# Side-chain swaps in a minibinder for L-threonylcarbamoyladenylate synthase

The target is L-threonylcarbamoyladenylate synthase from candidate phyla bacteria.

Target sequence: MTLKLSNKNIDSVVKIAERAVKEGEIIVAPTDTVYGLLADATNKEAVERVFQIKKRRKNKAISVLVKDLKMAKQLAVIDKKTEGVLKELWPGAMTAVLKRKTQSSKFKTKTQNLKVYGIAKKTIALRIPDHKFVKKLLEKTDKPLTGTSANISGEPSPAHIKEIISQLKDKEYFPDLIIDVGRPKKNLPSTVVDLTKAKPKILRKGSKIPKL

Starting binder sequence: QPPYRDDDIQVVIKREEYNDEVRRKLRRRATRFYAQEHPDGKEYTIYIAAYDTDVLFDLLQYLKEQARR

Co-folded model of the target and the binder:
């Protein structure tokens, strides 16, 4: 099912997308970079479907969208220096690779139930997106969402929703809901920066090159 | 005056998905709706009142179940 997004219907479309995410469904949505496959990152079955839709190997981690730095700190180790860097780059088209927060901490909390799937063993790739729809969806769901491109793994990220639908056409492994803005003004990936070490390192150049 | 509003939710579905059961569900539960066939005859755009999000979500679930059969 495809919903056309506009500035006038955005709140209603977000409400439908929120319910879909909470039911473990997979959404194609516009972002400030490329169209993404969005799902509840804490739902193992939903994340497995994202990998199946993309035909992605299990050992190739995906990035995760978070609503704010508070949510990012629940998932990753972020010291004061790193937080200062992230505040200059987020919200925006920058994905930060960070050390993953351990689940074996001596001080277990209720937030340790916030396990995310489809990520690497020791690191996590996070982004706070700068897109009105995705920001509203993250606020409403209050969960980390998958933030991988809406394409078959290893193939181009199409700019137009009809091209995405054509590339992803597989009756068994197809997104449940499509949020359509046609061809967005921009279709460039995020820049990926490794912040796990003292010296930041650009791993992938995207639409925005940070001065590090 | 068009039979829809600019804040309506616009749902695009395949022509074969816009069957009698879908029409019946919309007539019973939607406050109002308007269905427009695309010029190529392959799809419909259904305009549904912005506050009828429960109707739209139930339609989503119905269409998913039909696609699995």
């Amino acid at each position: 099912m495809t919903l056309k997004l506009s500035n006038k219907n955005i709140d209603s479309v977000v409400k439908i997308a929120e319910r879909a995410v909470k039911e473990g469904e997979i959404i194609v949505a516009p972002t400030d970079t490329v169209y993404g496959l969005l799902a509840d990152a804490t739902n193992k079955e939903a994340v497995e479907r994202v990998f199946q839709i993309k035909k992605r190997r299990k050992n190739k981690a995906i990035s995760v969208l978070v609503k704010d730095l508070k949510m990012a700190k629940q998932l990753a180790v972020i010291d004061k220096k790193t937080e200062g860097v992230l505040k200059e780059l987020w919200p925006g088209a920058m994905t930060a690779v960070l050390k993953r927060k351990t689940q074996s901490s001596k001080f277990k909390t209720k937030t340790q139930n916030l396990k995310v799937y489809g990520i690497a063993k020791k690191t996590i790739a996070l982004r706070i997106p700068d897109h009105k729809f995705v920001k509203k969806l993250l606020e409403k769901t209050d969960k980390p969402l998958t933030g991988t491109s809406a394409n078959i793994s290893g193939e181009p990220s199409p700019a137009h929703i009809k091209e995405i639908i054509s590339q992803l056409k597989d009756k068994e492994y197809f997104p449940d809901l499509i949020i359509d803005v046609g061809r967005p003004k921009k279709n460039l990936p995020s820049t990926v920066v490794d912040l796990t070490k003292a010296k930041p390192k650009i791993l992938r150049k995207g639409s925005k090159i940070p001065k590090l | 005056q068009p039979p829809y509003r600019d804040d309506d939710i616009q749902v695009v579905i395949k022509r074969e998905e816009y069957n009698d059961e879908v029409r019946r569900k919309l007539r019973r539960r939607a406050t109002r709706f308007y269905a427009q066939e695309h010029p190529d005859g392959k799809e419909y755009t259904i305009y549904i009142a912005a506050y009828d999000t429960d109707v739209l979500f139930d339609l989503l679930q119905y269409l998913k179940e039909q696609a699995r059969r």

Every structure here is predicted, and every effect on binding is computed from those models rather than measured.

## F57Y

Q: Would the binder bind better or worse after F57Y?

A: Better, by prediction. On the binder's second helix, F57 lies against the target's R19, A20 and E23. Tyrosine keeps the ring against R19 and A20 and adds a hydrogen bond to target E25, while binder L56 picks up target M1. The likely gain is a hydroxyl that reaches a carboxylate without giving up aromatic packing. This variant becomes the incumbent, the design on which further swaps are made.

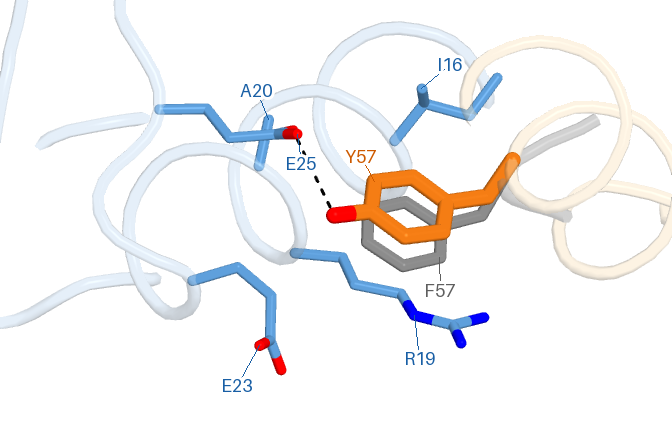
F57Y beside target R19, A20, E23 and E25, with the old side chain gray, the new one orange and target residues blue. Throughout, dashed lines are the polar contacts of just the one model drawn; a bond that most other predictions lack is treated as absent in the text.

## V11A

Q: Would the V11A variant hurt the binder's grip on the target?

A: Yes, it is expected to weaken binding. V11, on the binder's first strand, nestles against target M1 and L3, which alanine only grazes. Binder A50 and T53 also lose their contacts with target S12. A lone methyl group seems too small for this hydrophobic patch, and the incumbent keeps its valine.

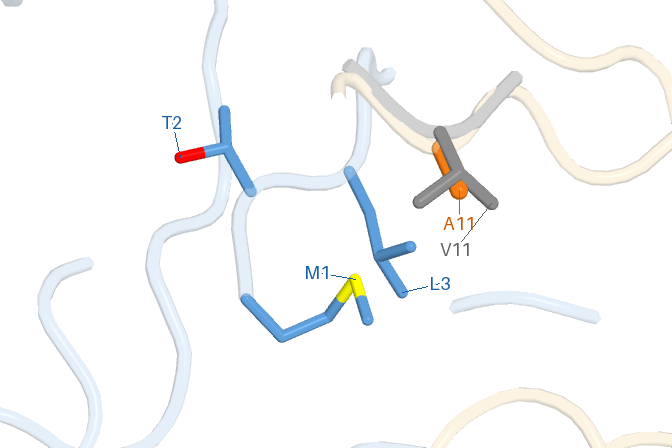
V11A with target M1, T2 and L3.

## I9T and K64A

Q: Does pairing I9T with K64A improve or worsen binding?

A: It worsens predicted binding greatly. In the incumbent, strand residue I9 rests on target S12 and I16, and helix residue K64 forms salt bridges with target E25 and D176. The variant cannot be placed reliably on the target, so its contacts are unknown. Losing either hydrophobic bulk or charge pairing could be responsible, and both swaps are dropped.

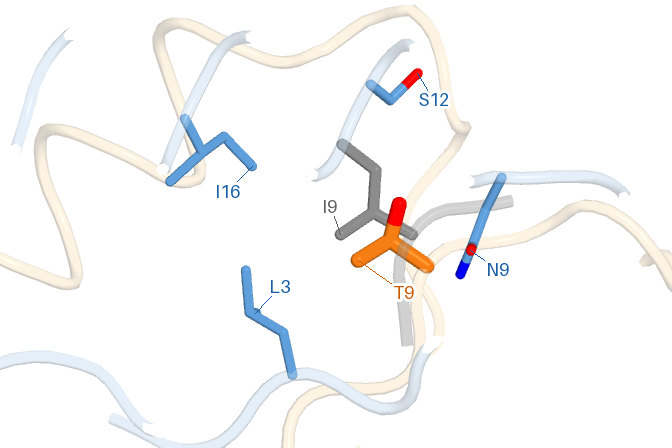
I9T with target L3, N9, S12 and I16.

## V12Q and K64R

Q: If V12Q and K64R were made, would binding suffer?

A: Yes, the models say it would. Like valine, glutamine at binder position 12 makes a backbone hydrogen bond with target T2 and touches target K4. Arginine at 64 keeps the salt bridge to target E25 but loses D176, and binder T53 slips off target S12 and I16. Those losses may explain the decline, though neither swap is tested alone. The incumbent stays.

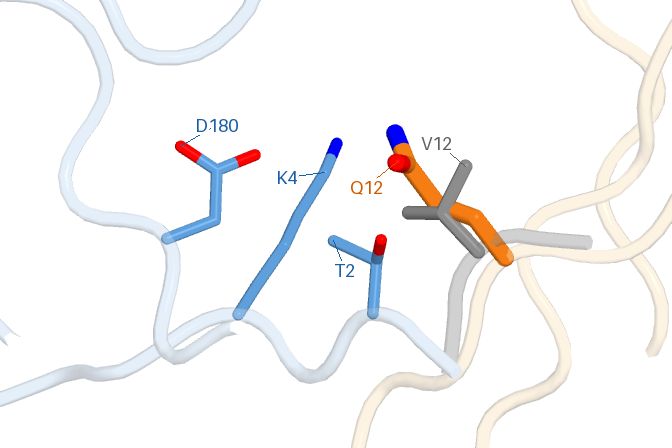
V12Q with target T2, K4 and D180.

## T31G and Q36E

Q: If you tried T31G with Q36E, what outcome would you anticipate?

A: Essentially no change in computed binding. T31 sits in a binder loop and Q36 on its second strand. Neither position holds a lasting contact with the target before or after, which fits the neutral result. The swaps are not carried forward.

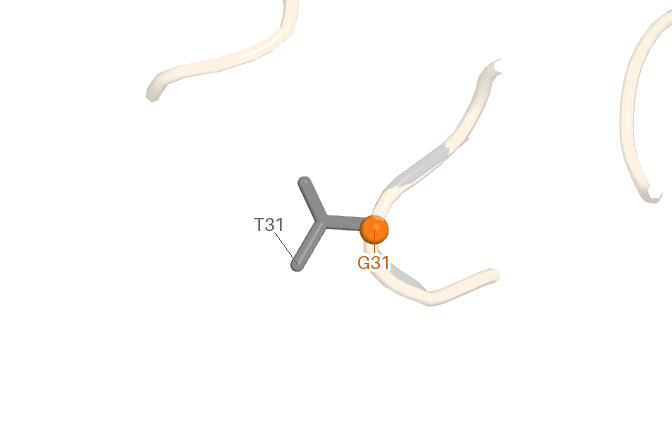
T31G, with no target residue near enough to draw.

## D6N and V12L

Q: Would binding be better or worse after D6N and V12L?

A: Neither; it is predicted to be similar. Binder loop residue D6 leans on target K8, whereas asparagine only brushes it. Leucine at 12 preserves the backbone hydrogen bond to target T2 and shifts its packing from target K4 to T2. The effects may be small or may cancel, and the incumbent is unchanged.

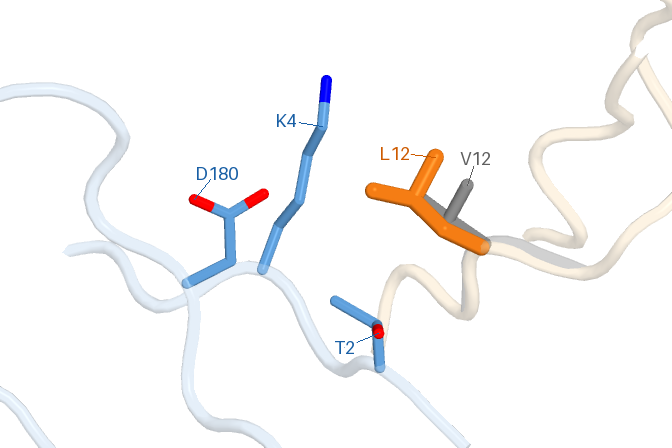
V12L with target T2, K4 and D180.

## L60M and Y62L

Q: Would L60M with Y62L loosen the binder's hold?

A: No, the modelled hold improves. On the second helix, L60 touches target M1, and methionine there reaches target L177 as well. Position 62 makes no regular target contact with either side chain. Nearby packing rearranges: binder I9 gains target L3 and binder L59 gains target M1, while binder L56 loses both. Methionine's flexible reach is a plausible cause, but the credit belongs to the pair, and both swaps enter the incumbent.

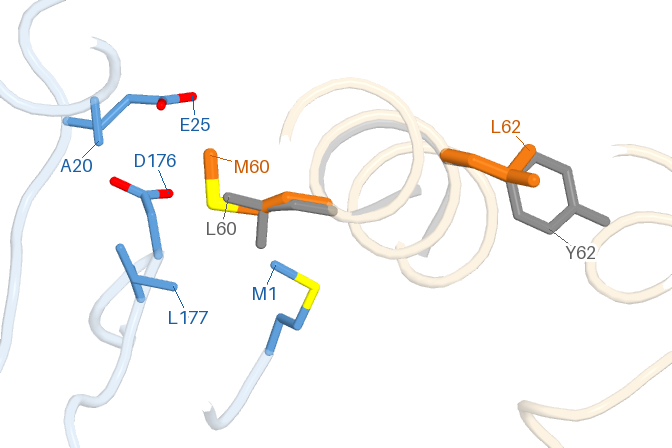
L60M and Y62L with target M1, A20, E25, D176 and L177.

## P2K and T31I

Q: Can you tell whether P2K with T31I improves or worsens binding?

A: It worsens it, according to the prediction. Both positions lie in binder loops, and neither engages the target consistently before or after. Binder Y57 loses its packing against target A20, but the contacts do not explain how these swaps would cause that. Neither is kept.

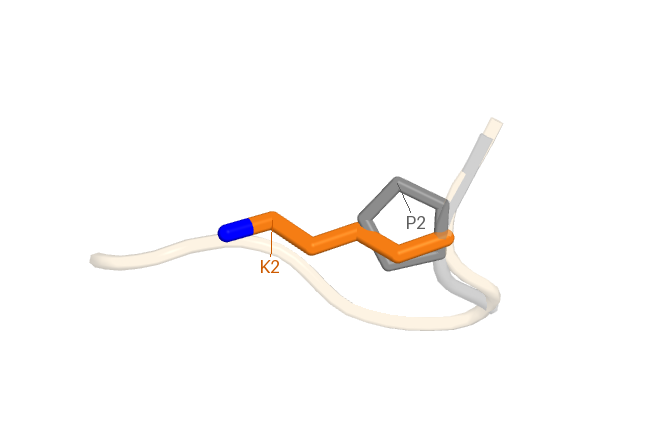
P2K, with no target residue within drawing range.

## D8Y and K64R

Q: If D8Y and K64R were made, would binding to the target suffer?

A: Yes, predicted binding suffers badly. Binder loop residue D8 has a backbone hydrogen bond with target N9, which tyrosine scarcely reaches, and neighbouring D7 lets go of target K8. Arginine at 64 retains both salt bridges this time, but comes close to the target's positively charged R49. A disturbed loop and charge repulsion may both contribute. The incumbent stands.

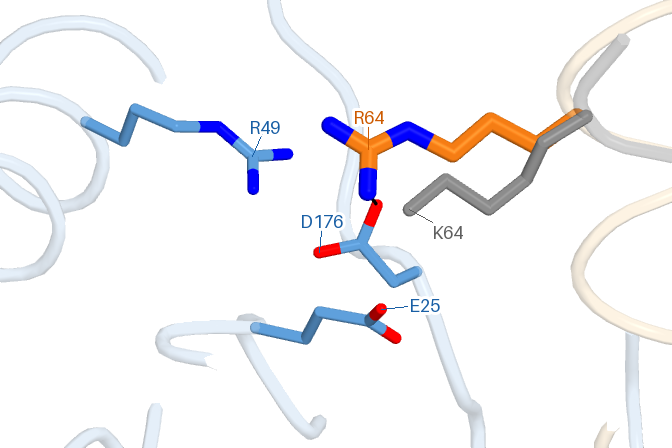
K64R with target E25, R49 and D176.

## V11A and Y51D

Q: What would you anticipate from V11A together with Y51D?

A: A steep decline in modelled binding. Alanine at 11 touches target M1 but not L3, and loop position 51 has no stable target contact either way. The binder shifts its pose, and its D6, D7 and D8 lose their hold on target K8 and N9. V11A is unfavorable alone, so it probably contributes, while the share due to Y51D is unknown. Both are set aside.

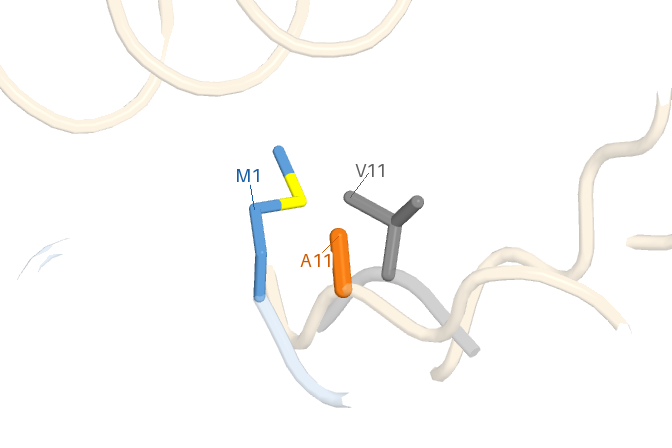
V11A beside target M1, with the old binder laid onto the new pose.

## A50Y and L63K

Q: Would the binder bind better or worse after A50Y and L63K?

A: Worse, the predictions suggest. Binder loop residue A50 makes a backbone hydrogen bond to target S12, which disappears with tyrosine. On the second helix, L63 sits against target M1, while lysine hardly meets it. A bulky ring may displace the loop, and a charged side chain is probably a poor partner for methionine. The incumbent remains.

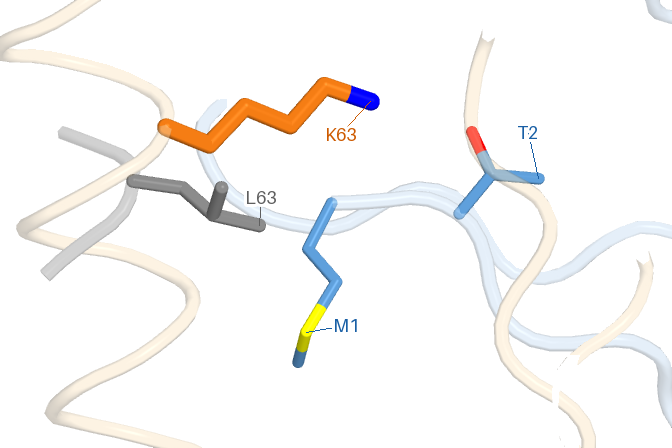
L63K with target M1 and T2.

## D6Y and Y57Q

Q: Would D6Y with Y57Q hurt the binder's grip?

A: Yes, it is predicted to weaken it sharply. Tyrosine at 6 only skims target K8, where aspartate rests against it. Glutamine at 57 still touches target R19 but gives up A20, E23 and the hydrogen bond to E25. The salt bridge from binder D54 to target R19 goes too. Losing the ring at 57 looks costly, although D6Y may share the blame. Neither swap survives.

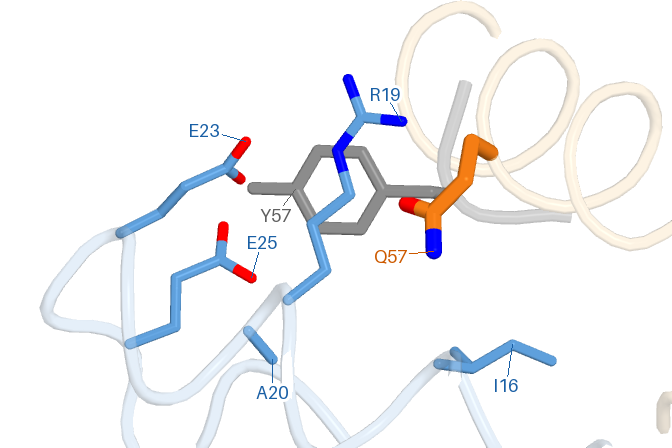
Y57Q with target I16, R19, A20, E23 and E25.

## V11N and Y57N

Q: Does combining V11N and Y57N improve or worsen binding?

A: It worsens computed binding severely. The incumbent's V11 covers target M1 and L3, and its Y57 spans target R19, A20 and E23 while bonding to E25. With asparagine at both positions, no trustworthy arrangement of the complex emerges. Small polar side chains presumably cannot replace that packing, and the incumbent is retained.

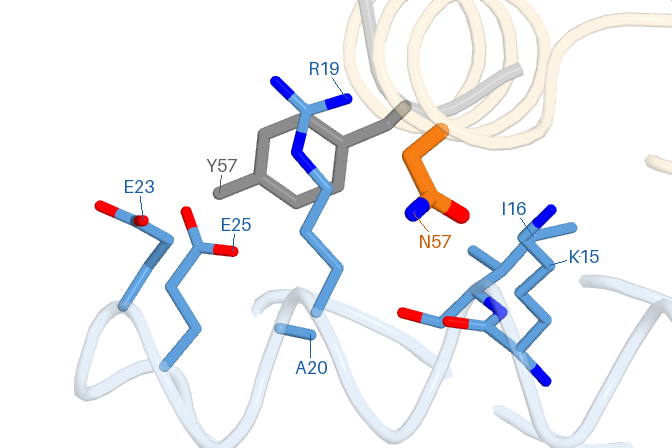
Y57N near target R19, A20, E23 and E25, with the variant laid onto the earlier design's pose.

## K42E

Q: If K42E were made, would binding suffer?

A: No, it is expected to hold steady. The swap reverses a charge in a binder loop, but neither lysine nor glutamate has a persistent partner on the target. Charge here seems to matter little, and the incumbent keeps K42.

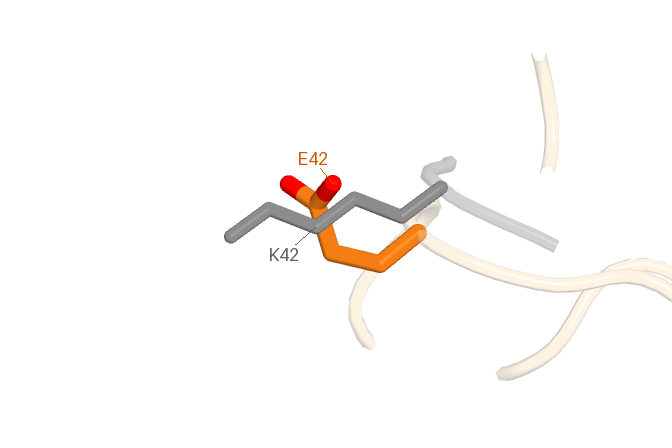
K42E, with no target residue close enough to show.

## A50S and M60Y

Q: If you tried A50S with M60Y, what would you expect?

A: A decline in predicted binding. Serine at 50 preserves the backbone hydrogen bond to target S12. Tyrosine at 60 keeps target M1 and L177, adds packing with E25 and D176, and hydrogen bonds to E25. Elsewhere, binder L56 gains target M1 and L3, but binder I9, Y57 and L59 lose target L3, A20 and M1 respectively. The larger ring may win its contacts at its neighbours' expense, though its effect is not isolated. The incumbent stays.

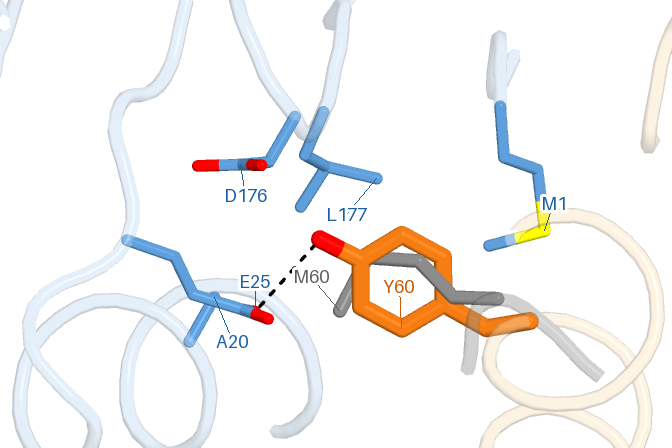
M60Y with target M1, A20, E25, D176 and L177.

## V12L and Y51E

Q: Would binding be better or worse after V12L and Y51E?

A: Better, in the models. Leucine at 12 keeps the backbone hydrogen bond and packing with target T2 but leaves target K4. Position 51 still has no settled target contact, and binder L56 regains target M1. These contacts do not clearly explain the gain. Since V12L is neutral alongside D6N, the result should be read as belonging to this pair, and both swaps join the incumbent.

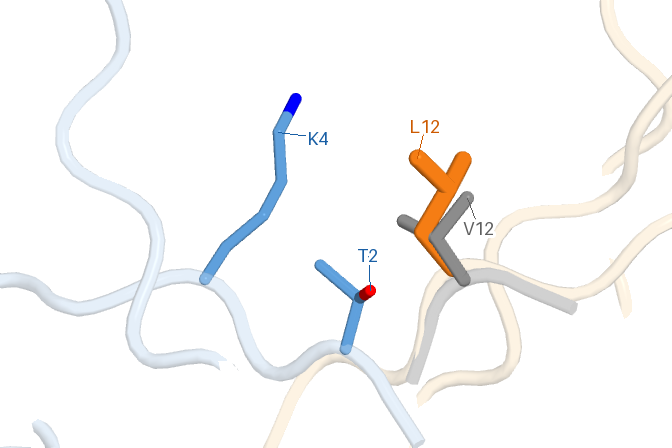
V12L with target T2 and K4.

## L56V

Q: Would the L56V variant weaken the binder's hold on the target?

A: No, it is predicted to strengthen it. Valine at this second-helix position touches target M1 and I16, just as leucine does. Binder D58 gains a salt bridge with target R19, while binder I9 loses target L3. The smaller hydrophobic side chain may let the helix settle where that charge pair can form. This variant becomes the incumbent.

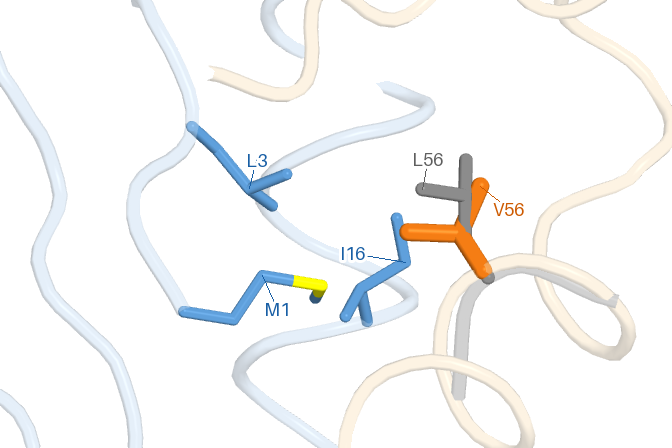
L56V with target M1, L3 and I16.

## What the target wants from a binder

The best design overall carries V12L, Y51E, L56V, F57Y, L60M and Y62L. It ranks far above the start in predicted binding, and its interface is modelled with confidence.

Final binder sequence: QPPYRDDDIQVLIKREEYNDEVRRKLRRRATRFYAQEHPDGKEYTIYIAAEDTDVVYDLMQLLKEQARR

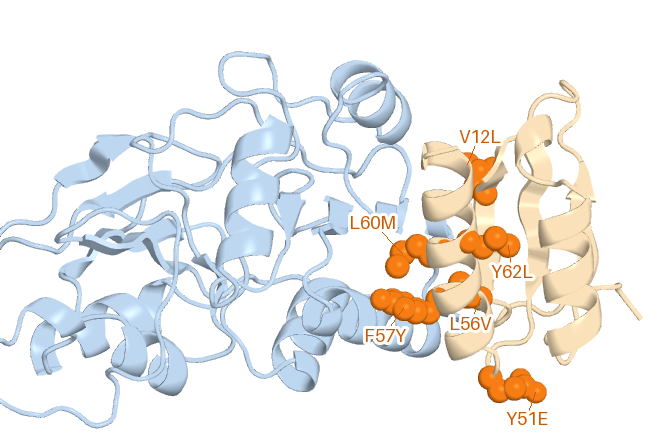
The whole final complex, with the target pale blue, the binder pale orange and side chains that differ from the start as orange spheres.

The predictions favor a binder whose first strand pairs with the target's N-terminal strand, through backbone hydrogen bonds from positions 10 and 12 to target K4 and T2. Hydrophobic side chains accompany that pairing, with V11 on target M1 and L3, and I9 on target S12 and I16. In the binder's loops, D8 and a small residue at 50 maintain backbone hydrogen bonds to target N9 and S12.

Along the second helix, they favor nonpolar side chains around target M1: a compact valine at 56, a flexible methionine at 60 and leucine at 63. Position 57 does best with tyrosine, which both packs and hydrogen bonds. Complementary charges flank this patch, with binder D54 and D58 facing target R19, and binder K64 bridging target E25 and D176.

The clearest thing to avoid is shrinking V11 to alanine. Variants that remove the ring at 57, replace K64, put lysine at 63 or put tyrosine at 8, 50 or 60 also have weaker predicted binding, although each carries a second swap that may share responsibility.